Reading a minibinder interface on a STAS/SEC14 domain protein

The target, a STAS/SEC14 domain-containing protein from Marixanthomonas: MLSPEPILVELEFGTLEIHENCVISTINEGILFDKEERKKMYEVFEKYFEGKPFIYISNRKNDYTVNPTSYLQEDHFSNHLVGMAVLCYSQSSYDNALFEKQFYKRAFNVFYTVEACKLWAKEILHNKN

The starting minibinder, 85 residues long: MDEEIEKELDKIVEKLIEIEGKNQKDFLKFVQEAFRFLMRLKKKLSKKEEKKVLKKLIKRLPKGDKEYIKEFRIMLEIYEENAIN

Folding the sequences together gives this model.
Amino acid sequence: MLSPEPILVELEFGTLEIHENCVISTINEGILFDKEERKKMYEVFEKYFEGKPFIYISNRKNDYTVNPTSYLQEDHFSNHLVGMAVLCYSQSSYDNALFEKQFYKRAFNVFYTVEACKLWAKEILHNKN
Amino acid sequence: MDEEIEKELDKIVEKLIEIEGKNQKDFLKFVQEAFRFLMRLKKKLSKKEEKKVLKKLIKRLPKGDKEYIKEFRIMLEIYEENAIN
């Protein structure tokens, strides 16, 4: 069933908005987002998408720290995550995301608007089929 | 290579040495700042020039196996392989 409102999931380190074919994370200010946080977040992804392909959108509204080497282990957490989009609000954040891209093995792009993220997600999911 | 770029590479190495022995959060913030600078340079440089800058930074890193220095060297090598080659 298509829902006009996304499902909201609260985690100790952030909030997830679950949509039909994508999920948007907003991680809390000051969090060190590393392997353990990623594992917990991906368990929620698998619960709601249940093997269906989806796109992860990282909303970088808050300033938090990502360990980019954790991306090298993406296969260990989810086989159905097709790719990742990063939503940025400054050139500085955009530049950091481009660096992170070099560690990510699946589709990865960086945008300044949520609309661009969602359009890209539709394109990537369509091409997968 | 621009004298300003050389000075910035020296600053990156000095900061890394100061960070050694602190904590992972401080180290990863340092990484973010260093790569933010490198990404801004990428916009102004050819791939050939960018490769030279990166090799000079790697060469400037202190020798030895201190934890964060080693980890940063690995990150730079991964970046070089994936982004430039």

Helices 2 and 4 of the binder face the site. The target presents loop residues, including G30, L32, D34, D63, T65 and N67, and helical stretches spanning P68 to L72 and S92 to F103. Every structure and outcome here is computed by prediction, and none comes from an assay. Each step makes replacements in the current lead, initially the starting design, and is compared with it.

1. Q: Binder Q24 touches target L32 and hydrogen-bonds to D34, L28 lies against target T65 and N67, K29 pairs with target D63, and Y79 rests on target Q102. What follows from Q24D, L28M, K29M and Y79E? A: The variant scores far below the current lead, with no reliable placement on the target. An aspartate near target D34 may be repelled, but any of the four replacements could contribute.

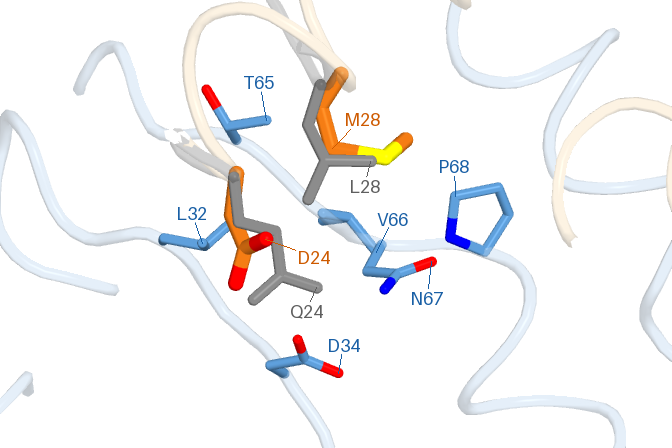
Binder L28M and Q24D near target L32, D34, T65 and N67, with old side chains gray, new ones orange and target residues blue. The close-ups each come from a single predicted structure, whose polar contacts are dashed; the text goes by what most predictions agree on, which may be fewer bonds.

2. Q: Binder K25 and N82 hydrogen-bond to the backbone of target G30 and Q102 respectively, F35 covers target F99, and R36 engages target S92 and N96. How do K25H, F35K, R36T and N82Y fare? A: They score below the current lead. H25 meets target L32 and K35 still reaches F99, but T36 and Y82 only graze the target. Lost hydrogen bonds and a charge beside an aromatic ring are plausible costs.

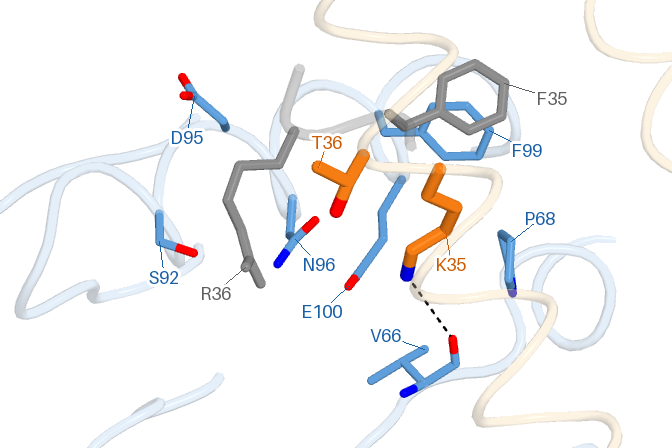
Binder F35K and R36T near target S92, N96 and F99.

3. Q: Binder Q24 and L28 contact the target's loops, V31 touches target F99, and M39 spans target L98 and F99. What about Q24L, L28P, V31R and M39A? A: The result falls far below the current lead, and the prediction settles on no clear arrangement. Proline may disrupt helix 2, while arginine and alanine probably cover the hydrophobic patch poorly.

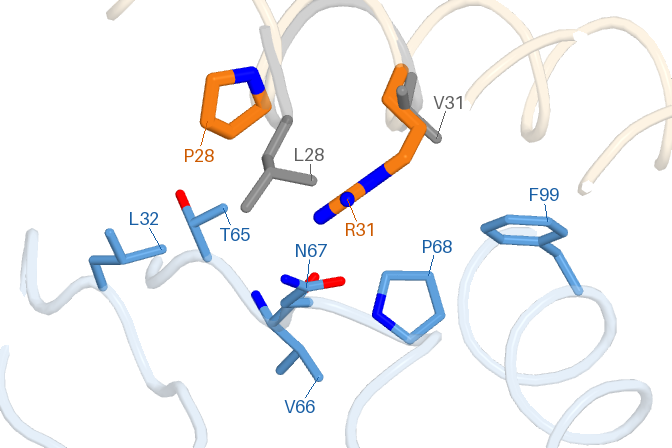
Binder L28P and V31R, laid onto the earlier pose, near target T65, N67 and F99.

4. Q: Binder Q24, K29 and R36 make polar contacts with target D34, D63 and S92 respectively, while E71 brushes target N67. Where do Q24V, K29E, R36K and E71I land? A: They score about level with the current lead, which stays. The binder shifts: V24 keeps target L32, I71 meets target P68 and T69, and E29 and K36 hold no stable contact. New packing may offset the lost polar links.

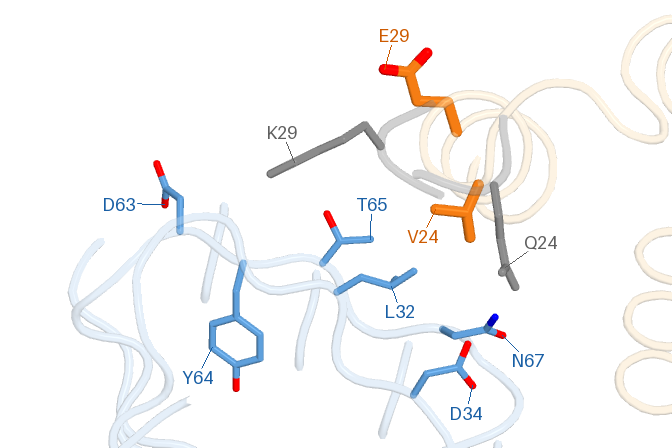
Binder Q24V and K29E near target L32, D34 and D63.

5. Q: Binder Q24 contacts target L32 and D34, R36 target S92 and N96, and M39 target L98 and F99, while K43 pairs with target D95. What comes of Q24H, R36T, M39K and K43S? A: This set scores far below the current lead and has no dependable pose. Charging position 39 while shortening its polar neighbours could spoil that whole end of the interface.

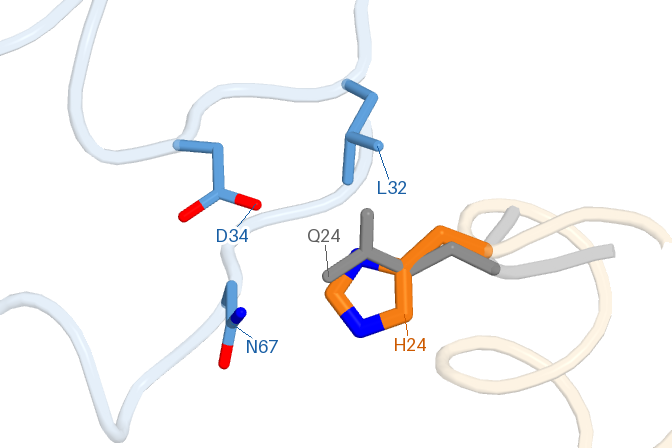
Binder Q24H near target L32, D34 and N67.

6. Q: Binder Q24 bonds to target D34, R40 skims target D95, M75 covers target P68, T69 and F103, and I78 touches F103. What do Q24E, R40Q, M75V and I78V do? A: Together they score below the current lead. E24 brings negative charge close to target D34, Q40 makes no lasting contact, and V75 keeps only target F103, though V78 adds target L72. Repulsion and thinner packing are both likely contributors.

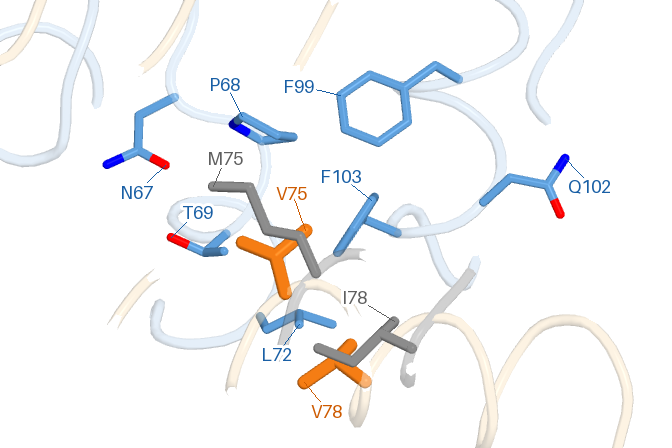
Binder M75V and I78V near target P68, T69, L72 and F103.

7. Q: Binder F35 and M39 share target F99, E71 grazes target N67, and I78 lies on target F103. How does the design take F35I, M39Y, E71H and I78L? A: It scores far below the current lead, leaving the binder's placement uncertain. These replacements largely keep the surface hydrophobic, so shape may be the trouble, perhaps the bulky ring at 39.

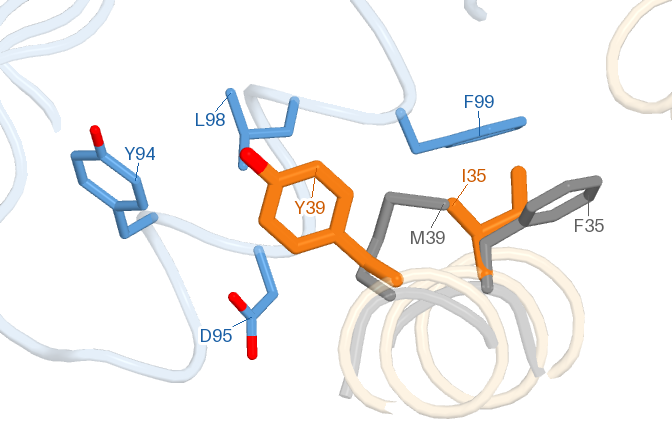
Binder M39Y and F35I, laid onto the earlier pose, near target D95, L98 and F99.

8. Q: Binder L28 lies against target T65 and N67, while E33, I69 and I74 have no regular target partner. What happens with L28F, E33K, I69V and I74F? A: The variant scores above the current lead and takes its place. F28 adds target L32, and F74 reaches target T69 and L72; K33 and V69 stay out of contact. Broader packing seems to outweigh the polar bonds lost at binder 24, 25 and 29, though no single replacement can be credited.

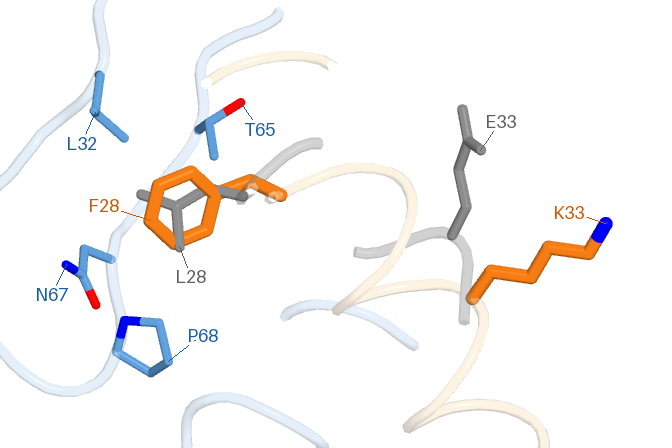
Binder L28F and E33K with target L32, T65, N67 and P68.

9. Q: Binder F35 sits against target F99. What does F35M do on its own? A: It scores above the current lead and is carried forward. M35 keeps target F99, binder K25 regains its bond to target G30, and binder Q32 meets target T65, although a few other contacts go. A flexible side chain may let the helix settle more comfortably against the ring.

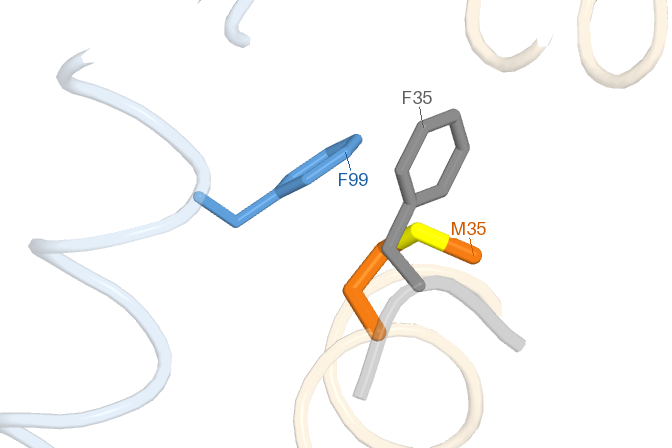
Binder F35M beside target F99.

10. Q: Binder K25 bonds to target G30, M35 touches target F99, K43 pairs with target D95, and Y79 contacts target F99 and Q102. And with K25G, M35E, K43A and Y79E? A: The design scores far below the current lead, with no trustworthy model of the complex. Two acids where target F99 had nonpolar cover are probably costly, and glycine may loosen helix 2.

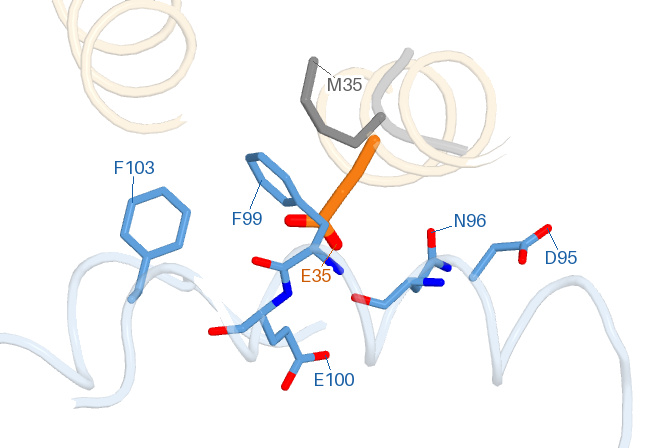
Binder M35E, laid onto the earlier pose, near target D95, F99 and E100.

11. Q: Binder F28 touches target L32, T65, N67 and P68. What is the effect of F28M? A: It scores on a par with the current lead, so F28 stays. M28 keeps all those partners except P68, suggesting that a large nonpolar side chain serves here without being aromatic.

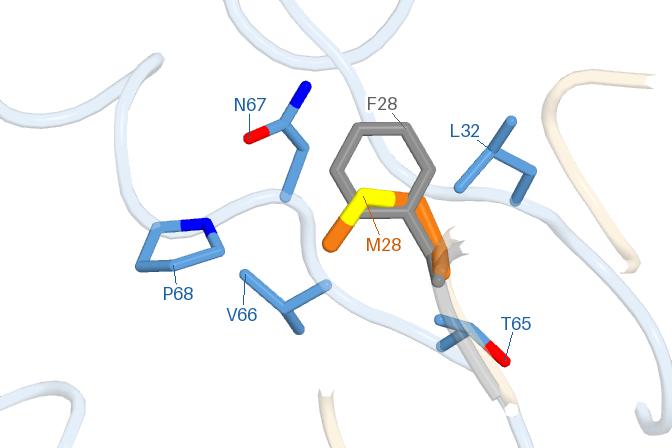
Binder F28M near target L32, T65, N67 and P68.

12. Q: Binder K29 now only brushes target D63 and T65. Where does K29I leave the design? A: It scores much the same as the current lead and is not kept. I29 just grazes target T65, so this position seems to contribute little.

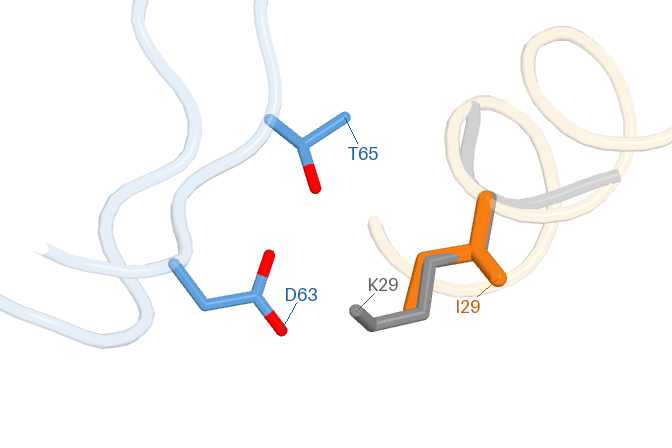
Binder K29I near target D63 and T65.

13. Q: Binder Q32 lies against target T65 and N96. How does Q32W turn out? A: This lone replacement scores far below the current lead. W32 touches target N96, F99 and E100, but binder K25 loses its bond to target G30 and binder K43 its salt bridge to target D95. The large ring may act as a wedge, disturbing contacts at both ends of helix 2.

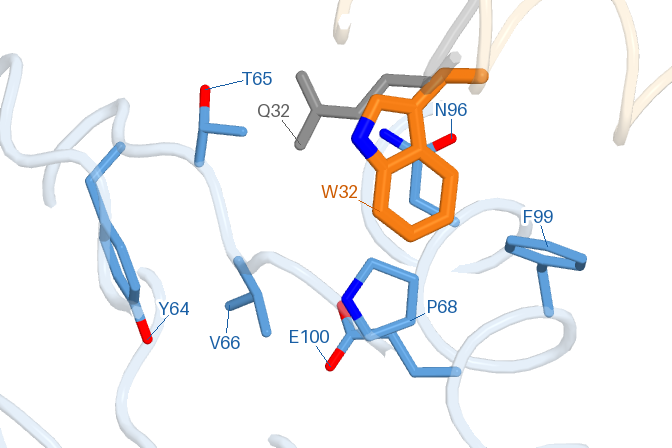
Binder Q32W near target T65, N96, F99 and E100.

14. Q: Binder F74 covers target T69 and L72, and Y79 touches target F99 and Q102. What results from F74N and Y79V? A: The pair scores below the current lead. N74 scarcely reaches target T69, whereas V79 keeps its partners and adds target F103. Lost cover at 74 is the likelier cause, though it is not tested alone.

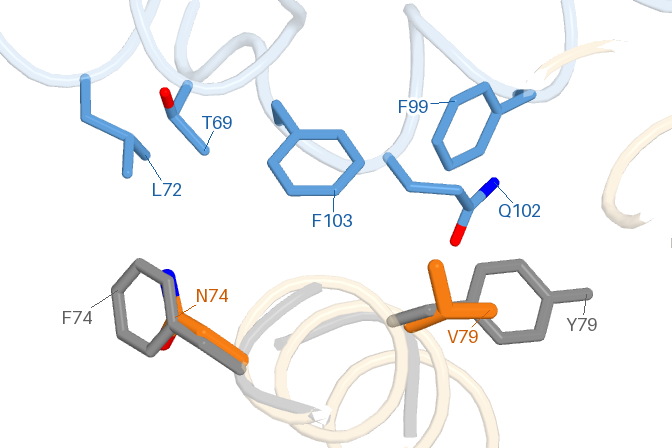
Binder Y79V and F74N near target T69, L72, F99 and Q102.

15. Q: Binder Q24 touches target L32, M39 target D95, L98 and F99, M75 target P68, T69 and F103, and A83 target Q102. What of Q24E, M39R, M75L and A83V? A: They score far below the current lead, and no convincing pose emerges. Possible reasons include an acid near target D34 and a charge on the hydrophobic patch.

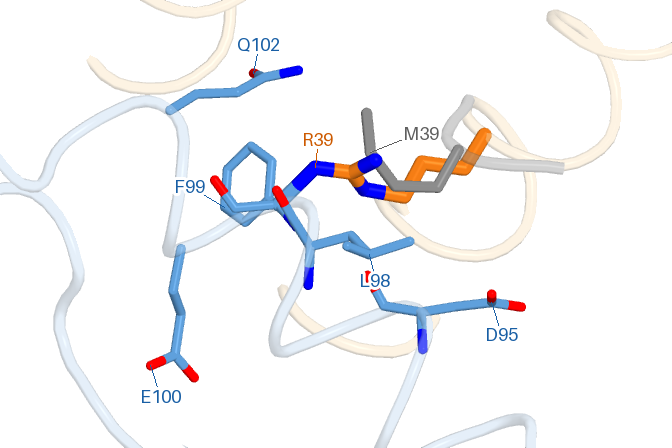
Binder M39R near target D95, L98 and F99.

16. Q: Binder Q24 rests on target L32, and M75 on target P68, T69 and F103. How do Q24K and M75I compare? A: They score above the current lead, and both are adopted. K24 keeps target L32 and forms a salt bridge with D34, while I75 contacts target F99 and F103. Complementary charge and a snug fit against the rings could each help.

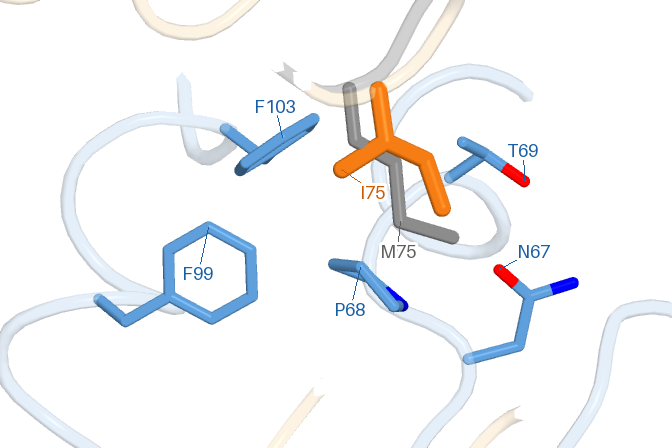
Binder M75I near target P68, T69, F99 and F103.

17. Q: Binder K25 contacts target G30 and L32, M39 target L98 and F99, F74 target T69, and N82 the backbone of target Q102. What follows K25H, M39G, F74T and N82T? A: The variant scores far below the current lead. H25 and T82 preserve the backbone hydrogen bonds, but G39 hardly reaches the target and T74 loses contact. Stripping away two large hydrophobic side chains probably explains the drop.

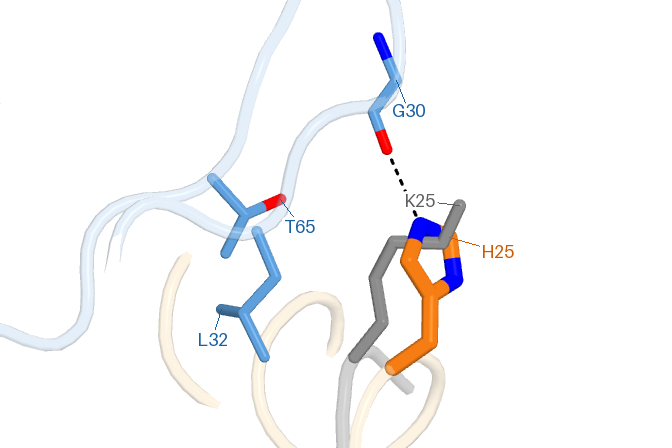
Binder K25H near target G30, L32 and T65.

18. Q: Binder K25 bonds to target G30 and touches L32, R40 pairs with target D95, and E14 and E81 have no stable target contact. What do E14K, K25L, R40S and E81K bring? A: They score above the current lead, and all four are kept. L25 lies against target L32 and T65, while K14, S40 and K81 make no lasting contact. Binder E71 gains a hydrogen bond to target T69, and F74 regains target L72. Better packing may outweigh the lost polar bonds, though the shift toward positive charge could also matter.

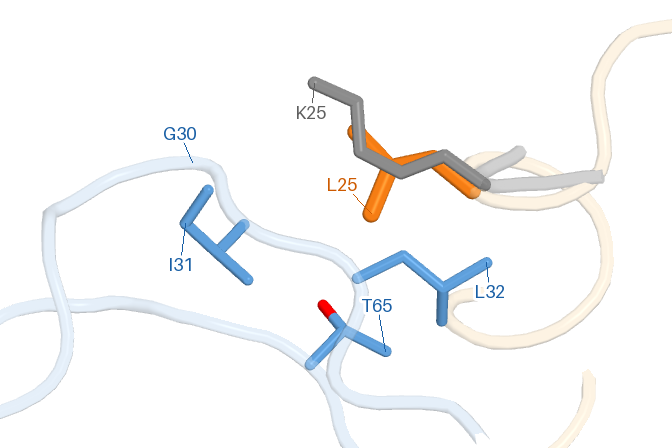
Binder K25L near target G30, L32 and T65.

The best design overall combines steps 8, 9, 16 and 18, scores far above the start and has a confidently predicted interface: MDEEIEKELDKIVKKLIEIEGKNKLDFFKFVQKAMRFLMSLKKKLSKKEEKKVLKKLIKRLPKGDKEYVKEFRFILEIYEKNAIN

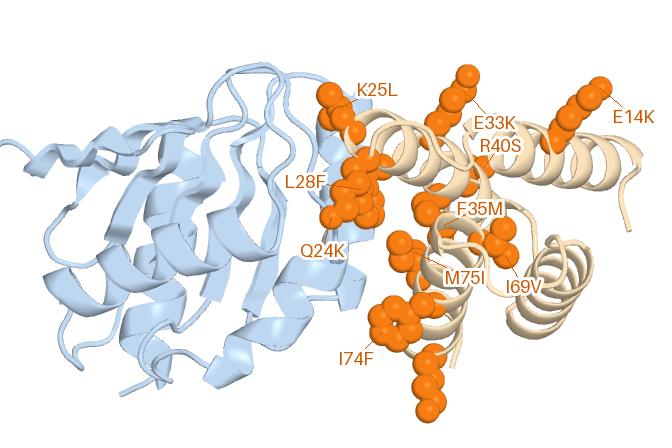
The whole final complex, with the target pale blue, the binder pale orange and side chains that differ from the start as orange spheres.

What does this target want from a binder? The predictions favor a hydrophobic centre over target L98, F99 and F103, supplied by binder V31, M35, M39, I75 and I78. Methionine scores above phenylalanine at 35, and every variant that replaces M39 scores far lower, though always alongside other replacements. Beside this centre, they favor leucine at 25 and phenylalanine or methionine at 28 against target L32 and the T65 to N67 loop, with phenylalanine at 74 over target T69 and L72.

At the rim, the favored design pairs binder K24 with target D34, hydrogen-bonds R36 to target N96 and E71 to target T69, and sets Y79, N82 and A83 around target Q102. Salt bridges from binder 29 and 40 appear dispensable. The clearest thing to avoid is tryptophan at 32, where glutamine fits. On the weaker evidence of combined replacements, the predictions also disfavor acids at 24 or 79, charges at 31, 35 or 39, small side chains at 39 or 74, and proline or glycine within helix 2.